Target, profilin from Albula: MSWDAHVDDIMQPDNVIDCAIVGCLPGQELMWGSFKDGTFRNITSAEVKALMTSERSSLLSNGVTLGNIKCTVLRDMLFDPDSDTDTGTGTMDLRTKATGNEPTYCICVVKTKTALVFVKGKPDSHGGNLNVVADKKVSYLKSCGY

Starting binder, a 68-residue minibinder: SARRAREDIVDSLEIEIERLDYGFFYFPRRARRRLGGGEAERRVRSARRLVEFLKRLLRALIRIVRSQ

Modelled complex:
Amino acid sequence: MSWDAHVDDIMQPDNVIDCAIVGCLPGQELMWGSFKDGTFRNITSAEVKALMTSERSSLLSNGVTLGNIKCTVLRDMLFDPDSDTDTGTGTMDLRTKATGNEPTYCICVVKTKTALVFVKGKPDSHGGNLNVVADKKVSYLKSCGY
Amino acid sequence: SARRAREDIVDSLEIEIERLDYGFFYFPRRARRRLGGGEAERRVRSARRLVEFLKRLLRALIRIVRSQ
Repeated sequence: MSWDAHVDDIMQPDNVIDCAIVGCLPGQELMWGSFKDGTFRNITSAEVKALMTSERSSLLSNGVTLGNIKCTVLRDMLFDPDSDTDTGTGTMDLRTKATGNEPTYCICVVKTKTALVFVKGKPDSHGGNLNVVADKKVSYLKSCGY
Repeated sequence: SARRAREDIVDSLEIEIERLDYGFFYFPRRARRRLGGGEAERRVRSARRLVEFLKRLLRALIRIVRSQ
């Protein structure tokens, strides 16, 4: 299955509006696949490097950008193998910052050994429902050795 | 400006409410993995009550800030 096919699979639920799969190993922070009509296609290697920092508290204090969109970090368990997921994978929950009266969006990030999976939901979606979708795909990828 | 400062405070309080929601959403699964069923359910009930109380306080504070 191609990486774009994995992205399409993640995009199937009605509440998912954007998705990307990006390598996270040092020197290998490259886009593996993305939804073409969203902002996650614009995620940069610098943004992935920022998410992989050893200084986790700075993310909660300062936020991050994803595809040049500012986000607030709501919960960071990306490097905790005893995370809340059924697979024990690391997760991170974010919300985009509004400019003016635009809606904000929930984001779930799930980490494998080699990649980050980004999923964005509709404005009224709870990020926990995104985690269900992302965790299913990540569980499969881990079984394949990623 | 005073208006901008109030909006910044409200935005911060809304973020804290959402942080509480995420902590509660994931807590029952974590408790069940780590504890026996009866103990997990007691911990979940206690956590739910605390989170709902804190959310009510934060929402009340938002109303106070907005009324100024």

The site combined a strand surface, including the target's Thr72 to Arg75, Asp93 and Arg95, with an acidic stretch around Asp82 and Asp84 and the start of a helix near Gly127. The binder met it with its first helix. Binder Ile15, Glu18, Arg19 and Tyr22 gathered around target Leu74, Phe25 and Tyr26 lay toward the target helix, and Arg33 and Arg34 reached the acidic stretch. All structures and binding effects here were computed, and only experiments could confirm them.

## Candidate 1: position 33

Swapping arginine 33 to lysine left the prediction about level. Lysine kept arginine's hydrogen bond to the backbone of target Ser83 and added one to that of Asp82, while binder Arg34 lost its salt bridge to Asp82. Gain and loss may have cancelled, and the starting design remained the running best.

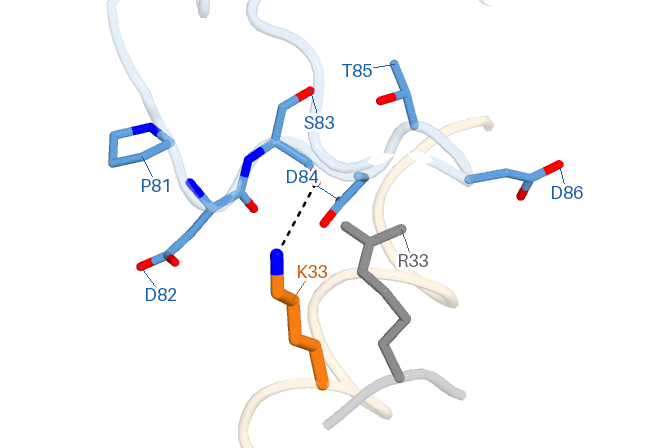
Arginine 33 to lysine near target Asp82, Ser83 and Asp84, with the old side chain gray, the new one orange and target residues blue. Throughout, dashed lines are the polar contacts of just the one model drawn; a bond that most other predictions lack is treated as absent in the text.

## Candidate 2: positions 15, 18 and 34

Isoleucine 15 to arginine, glutamate 18 to valine and arginine 34 to glutamine together scored far below the running best. The binder could no longer be placed reliably. Ile15 had rested on target Thr72 and Leu74, while Glu18 and Arg34 had formed salt bridges with target Arg95 and Asp82. Any of these disruptions could have mattered.

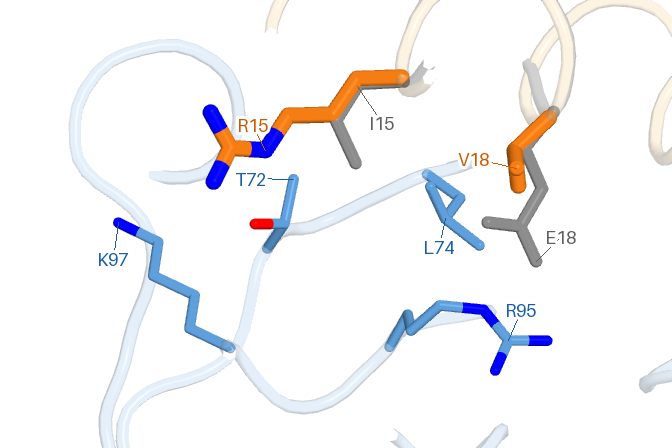
Isoleucine 15 to arginine and glutamate 18 to valine, laid onto the earlier pose beside target Thr72, Leu74 and Arg95.

## Candidate 3: position 14

Glutamate 14 to asparagine made no appreciable difference to the prediction. Neither side chain touched the target consistently, which probably explained why the charge was dispensable. The running best stood.

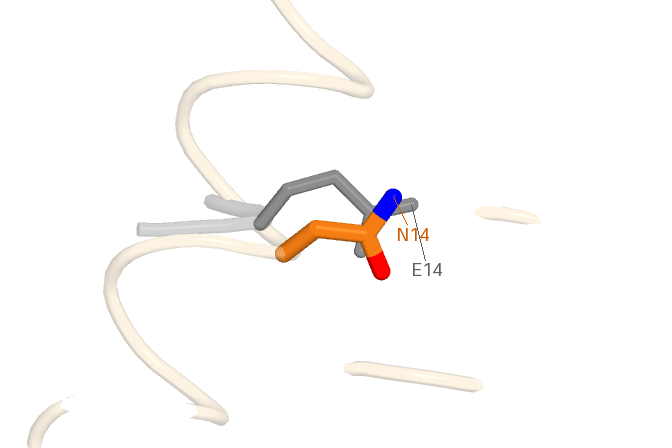
Glutamate 14 to asparagine, with no target residue near enough to draw.

## Candidate 4: positions 18, 26 and 29

With glutamate 18 to isoleucine, tyrosine 26 to glutamate and arginine 29 to glycine, the design came out behind in the prediction. Its pose was uncertain. Isoleucine could not pair with target Arg95, and glutamate replaced a ring that had lain against target Arg75, Asp84 and Asn131. Arg29 had only grazed Asp84, but glycine tends to weaken helices. These effects could not be separated.

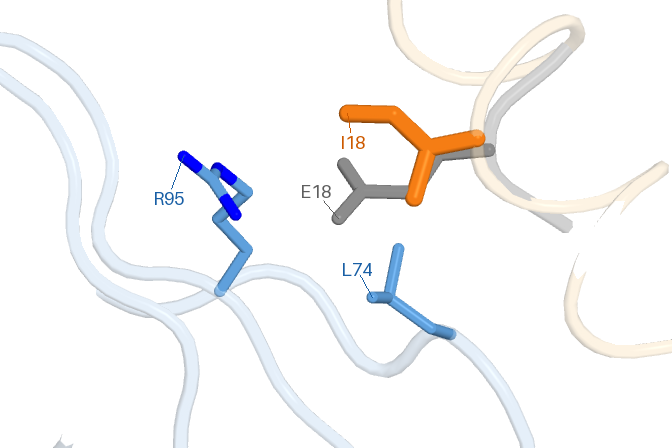
Glutamate 18 to isoleucine beside target Leu74 and Arg95.

## Candidate 5: positions 19 and 26

Arginine 19 to tyrosine with tyrosine 26 to phenylalanine was computed to be highly unfavorable. No dependable pose emerged. Arg19 had lain against target Leu74 and hydrogen-bonded to the backbones of Leu60 and Val73. Position 26 lost only a hydroxyl, making the swap at 19 the likelier cause, though the pair could not establish that.

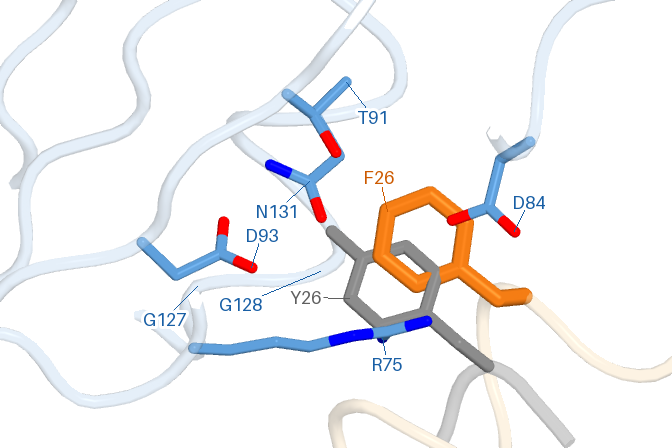
Tyrosine 26 to phenylalanine among target Arg75, Asp84 and Asn131.

## Candidate 6: position 19

Predicted affinity decreased sharply with arginine 19 to phenylalanine alone. Again the binder had no convincing placement. Arginine offers a long, flexible stem for packing and a tip that donates hydrogen bonds to backbone carbonyls. Phenylalanine has no such donors, so the loss of the bonds to target Leu60 and Val73 was a plausible explanation.

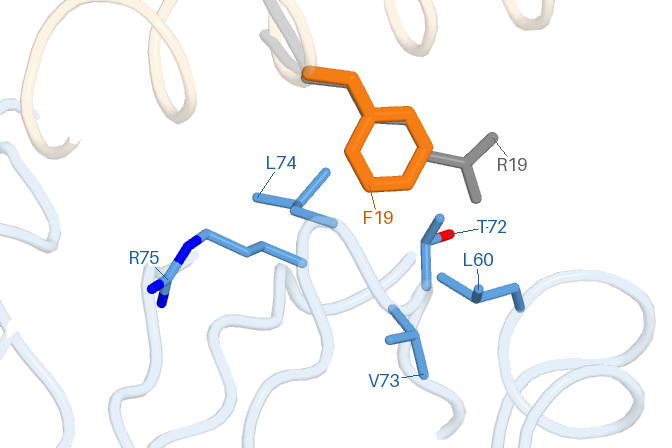
Arginine 19 to phenylalanine, laid onto the earlier pose near target Leu60, Val73 and Leu74.

## Candidate 7: position 26

Tyrosine 26 to arginine scored about even with the running best and was not kept. Arginine still leaned on target Arg75 and made a hydrogen bond to Asn131, but it brought like charges together and gave up the contact with Asp84. The new bond may have offset those costs.

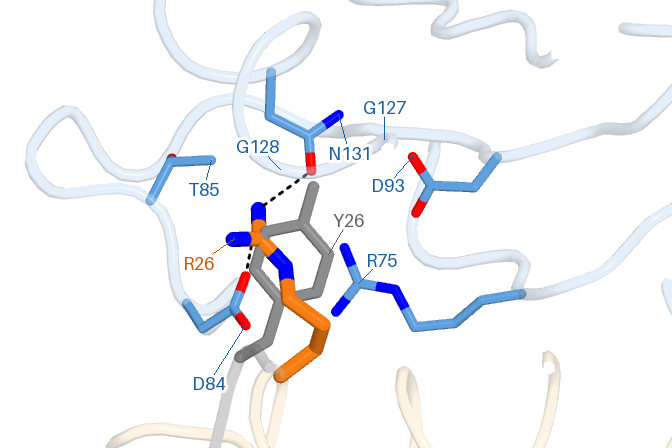
Tyrosine 26 to arginine near target Arg75, Asp84 and Asn131.

## Candidate 8: position 18

Glutamate 18 to serine was predicted to destabilize the complex severely. The model found no trustworthy pose. Glutamate had both covered target Leu74 and paired with Arg95, and serine was presumably too short for the first job and lacked the charge for the second. This loss alone was enough to unsettle the predicted interface.

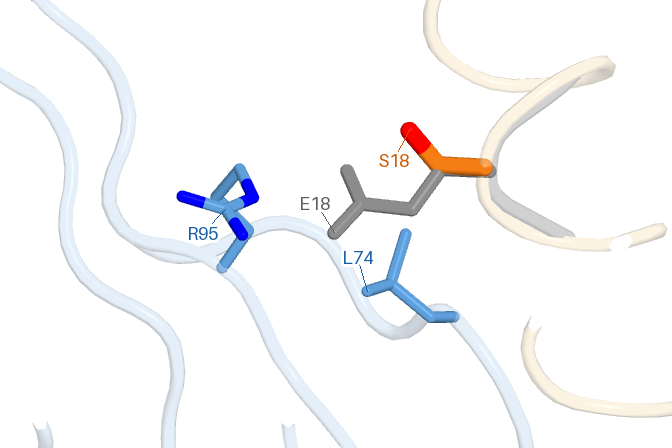
Glutamate 18 to serine beside target Leu74 and Arg95.

## Candidate 9: position 26

The prediction hardly moved with tyrosine 26 to asparagine. A hydrogen bond to target Arg75 replaced the ring's packing, and binder Tyr22 lost its bond to the backbone of target Gly127. Position 26 thus appeared to tolerate quite different side chains. The starting design was still the running best.

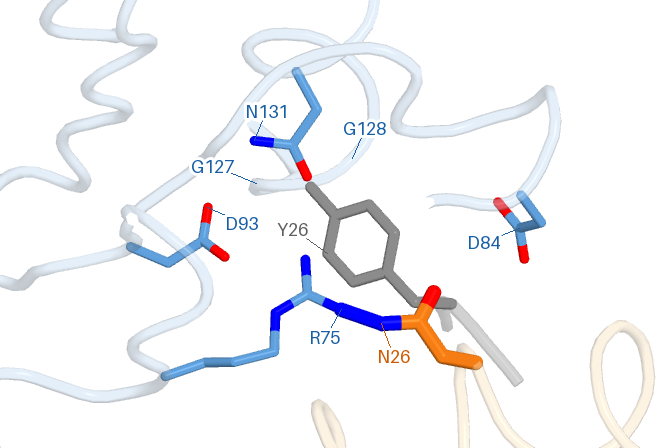
Tyrosine 26 to asparagine near target Arg75 and Asn131.

## Candidate 10: positions 11 and 26

Aspartate 11 to tryptophan with tyrosine 26 to phenylalanine came out ahead in the prediction and became the running best. Asp11 had made no lasting contact, whereas tryptophan lay against target Lys97, and binder Ile15 now also reached Arg95. Phe26 kept tyrosine's partners, Arg75, Asp84 and Asn131. A broad ring suits the hydrocarbon stem of lysine, so the added packing may have helped, but neither swap was tested alone.

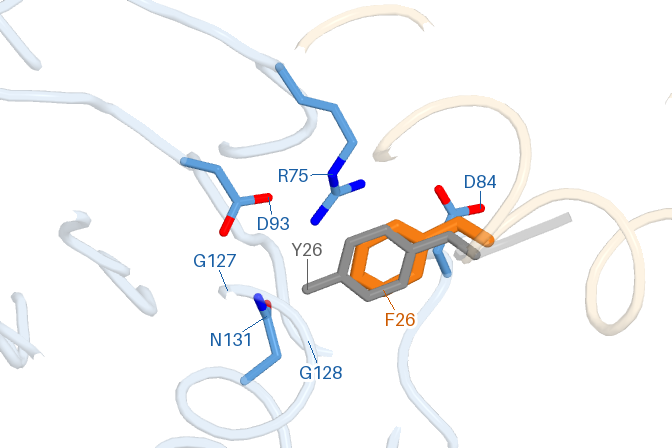
Tyrosine 26 to phenylalanine beside target Arg75, Asp84 and Asn131.

## Candidate 11: positions 14 and 18

Glutamate 14 to asparagine plus glutamate 18 to aspartate scored below the running best. Asp18 retained the contact with target Leu74 and the salt bridge to Arg95. Elsewhere, binder Arg19, Arg33 and Arg34 lost their polar links to target Leu60, Ser83 and Asp82, respectively. Since the swap at 14 had been neutral earlier, the shorter acid was the likelier cause, perhaps by shifting the helix as it reached for Arg95.

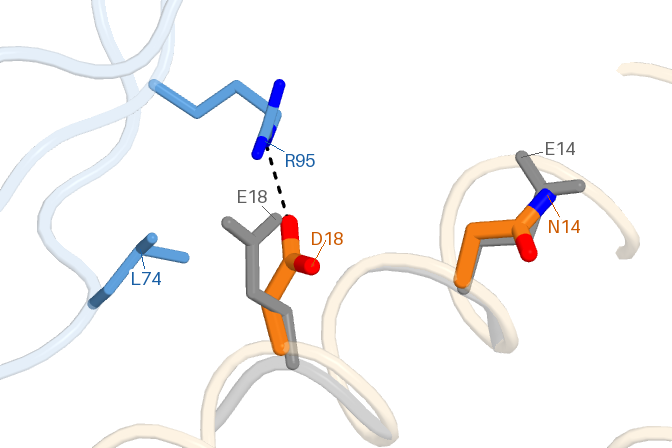
Glutamate 18 to aspartate and glutamate 14 to asparagine, with target Leu74 and Arg95.

## Candidate 12: position 22

Predicted affinity increased with tyrosine 22 to isoleucine, giving a new running best. Isoleucine stayed against target Arg75, Asp93 and Gly127 but dropped the contact with Leu74, and binder Arg19 lost its bond to Leu60. These contacts did not explain the gain. A compact hydrophobic side chain may simply have fitted the space more comfortably.

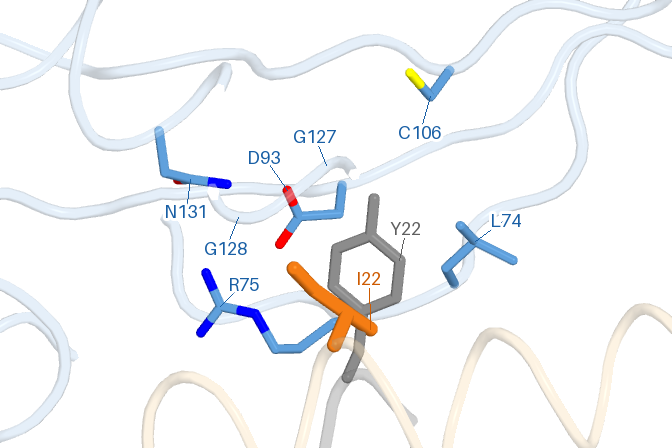
Tyrosine 22 to isoleucine among target Leu74, Arg75, Asp93 and Gly127.

## Candidate 13: positions 14 and 19

Combining glutamate 14 to asparagine with arginine 19 to tyrosine put the design far behind in the prediction. Its placement became unreliable. Arg19 had still been bonding to the backbone of target Val73 and resting on Leu74, while Glu14 had no stable partner. Tyrosine's hydroxyl apparently could not stand in for arginine's tip.

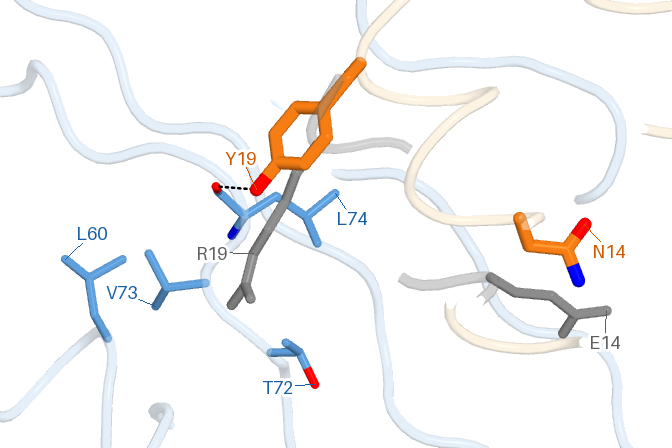
Arginine 19 to tyrosine and glutamate 14 to asparagine, with target Leu60, Val73 and Leu74.

## Candidate 14: positions 11, 25 and 30

Tryptophan 11 to serine, phenylalanine 25 to glutamate and arginine 30 to asparagine were jointly computed to be very unfavorable. Serine lost the packing that Trp11 had by then made with target Arg95 and Thr104. Glu25 hydrogen-bonded to the backbone of target Gly128 in place of the ring's packing against His126 and Gly128. Asn30 merely brushed target Asp84, formerly Arg30's salt-bridge partner, and binder Ile22 moved from Gly127 to Leu74. The new contacts seemed poor compensation, though no single swap could be blamed.

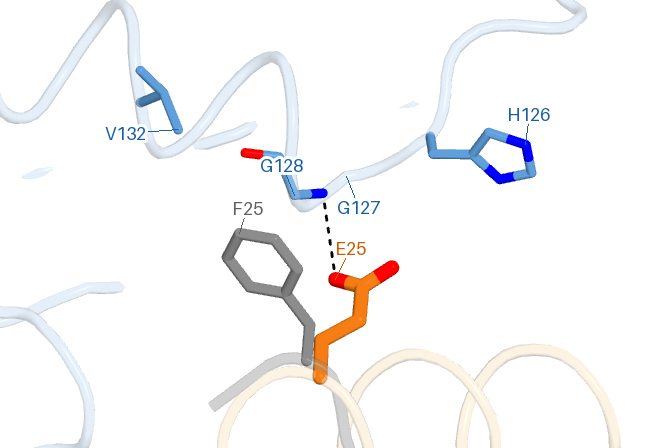
Phenylalanine 25 to glutamate near target His126 and Gly128.

## Candidate 15: position 14

Glutamate 14 to asparagine, now on the updated running best, again scored about the same and was not kept. Neither residue engaged the target steadily, supporting the view that this swap had contributed little in candidates 11 and 13.

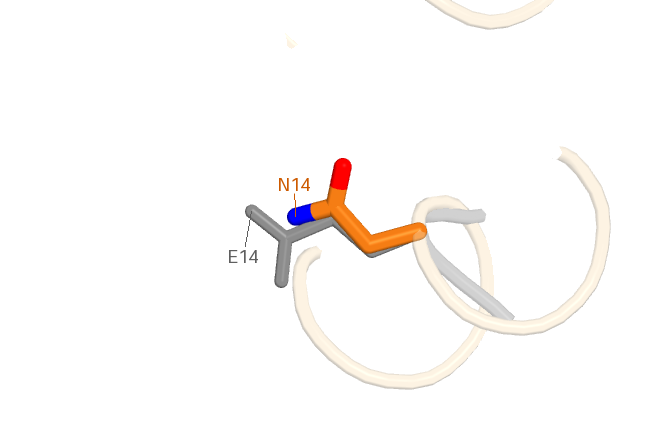
Glutamate 14 to asparagine, with no target residue within drawing range.

## Candidate 16: position 19

Arginine 19 to valine was predicted to destabilize the complex greatly. Valine still touched target Leu74, and binder Ile22 and Phe25 gained contacts with Leu74 and Val132, respectively, but the bond to the Val73 backbone disappeared. Together with the aromatic swaps, this suggested that packing could not replace arginine's reach and hydrogen bonding.

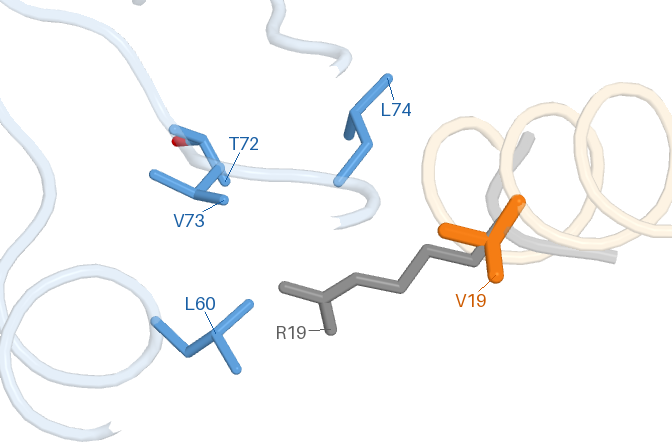
Arginine 19 to valine near target Val73 and Leu74.

## Candidate 17: positions 7, 29 and 33

Glutamate 7 to alanine, arginine 29 to lysine and arginine 33 to lysine scored above the running best, and all were kept. Position 7 stayed clear of the interface. Lys29 traded a salt bridge with target Asp86 for packing against Asp86 and Thr87. Lys33 exchanged the Ser83 backbone bond for a salt bridge with Asp84 and contact with Thr87. Binder Phe26 and Arg30 also reached Thr87, and Phe26 met Gly88. A closer fit around Thr87 may have helped, but the credit could not be divided, and the swap at 33 alone had been neutral in the starting design.

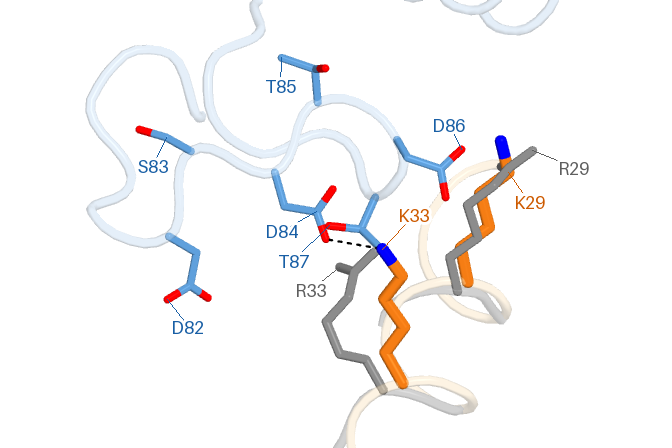
Arginine 29 to lysine and arginine 33 to lysine beside target Asp84, Asp86 and Thr87.

## What the target favored

Candidate 17 was the best overall, with a confidently modelled interface, and came out far ahead of the start in the prediction. It carried the swaps to Ala7, Trp11, Ile22, Phe26, Lys29 and Lys33.

Its sequence: SARRARADIVWSLEIEIERLDIGFFFFPKRARKRLGGGEAERRVRSARRLVEFLKRLLRALIRIVRSQ

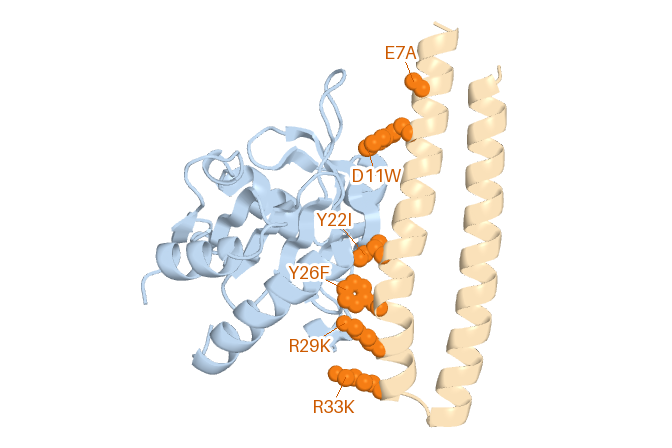
The whole final complex, with the target pale blue, the binder pale orange and side chains that differ from the start as orange spheres.

The predictions most clearly favored two long, charged binder residues over target Leu74: Glu18, paired with Arg95, and Arg19, bonded to the Val73 backbone. Around them they favored hydrophobic packing, with isoleucine preferred to tyrosine at 22. The best design also placed Trp11 on target Arg95, Lys97 and Thr104, Ile15 on Thr72, Leu74 and Arg95, and Phe25 on His126 and Gly128, although their individual contributions were never isolated.

Toward the acidic stretch, the favored design had long basic side chains at 29, 30, 33 and 34, which between them paired with target Asp82 and Asp84 and enclosed Thr87. Binder position 14 accepted asparagine, and 26 accepted several chemistries. The predictions argued against shortening or neutralizing Glu18, putting aromatic or small hydrophobic residues at 19, and giving up the rings at 11 and 25 together with the charge at 30.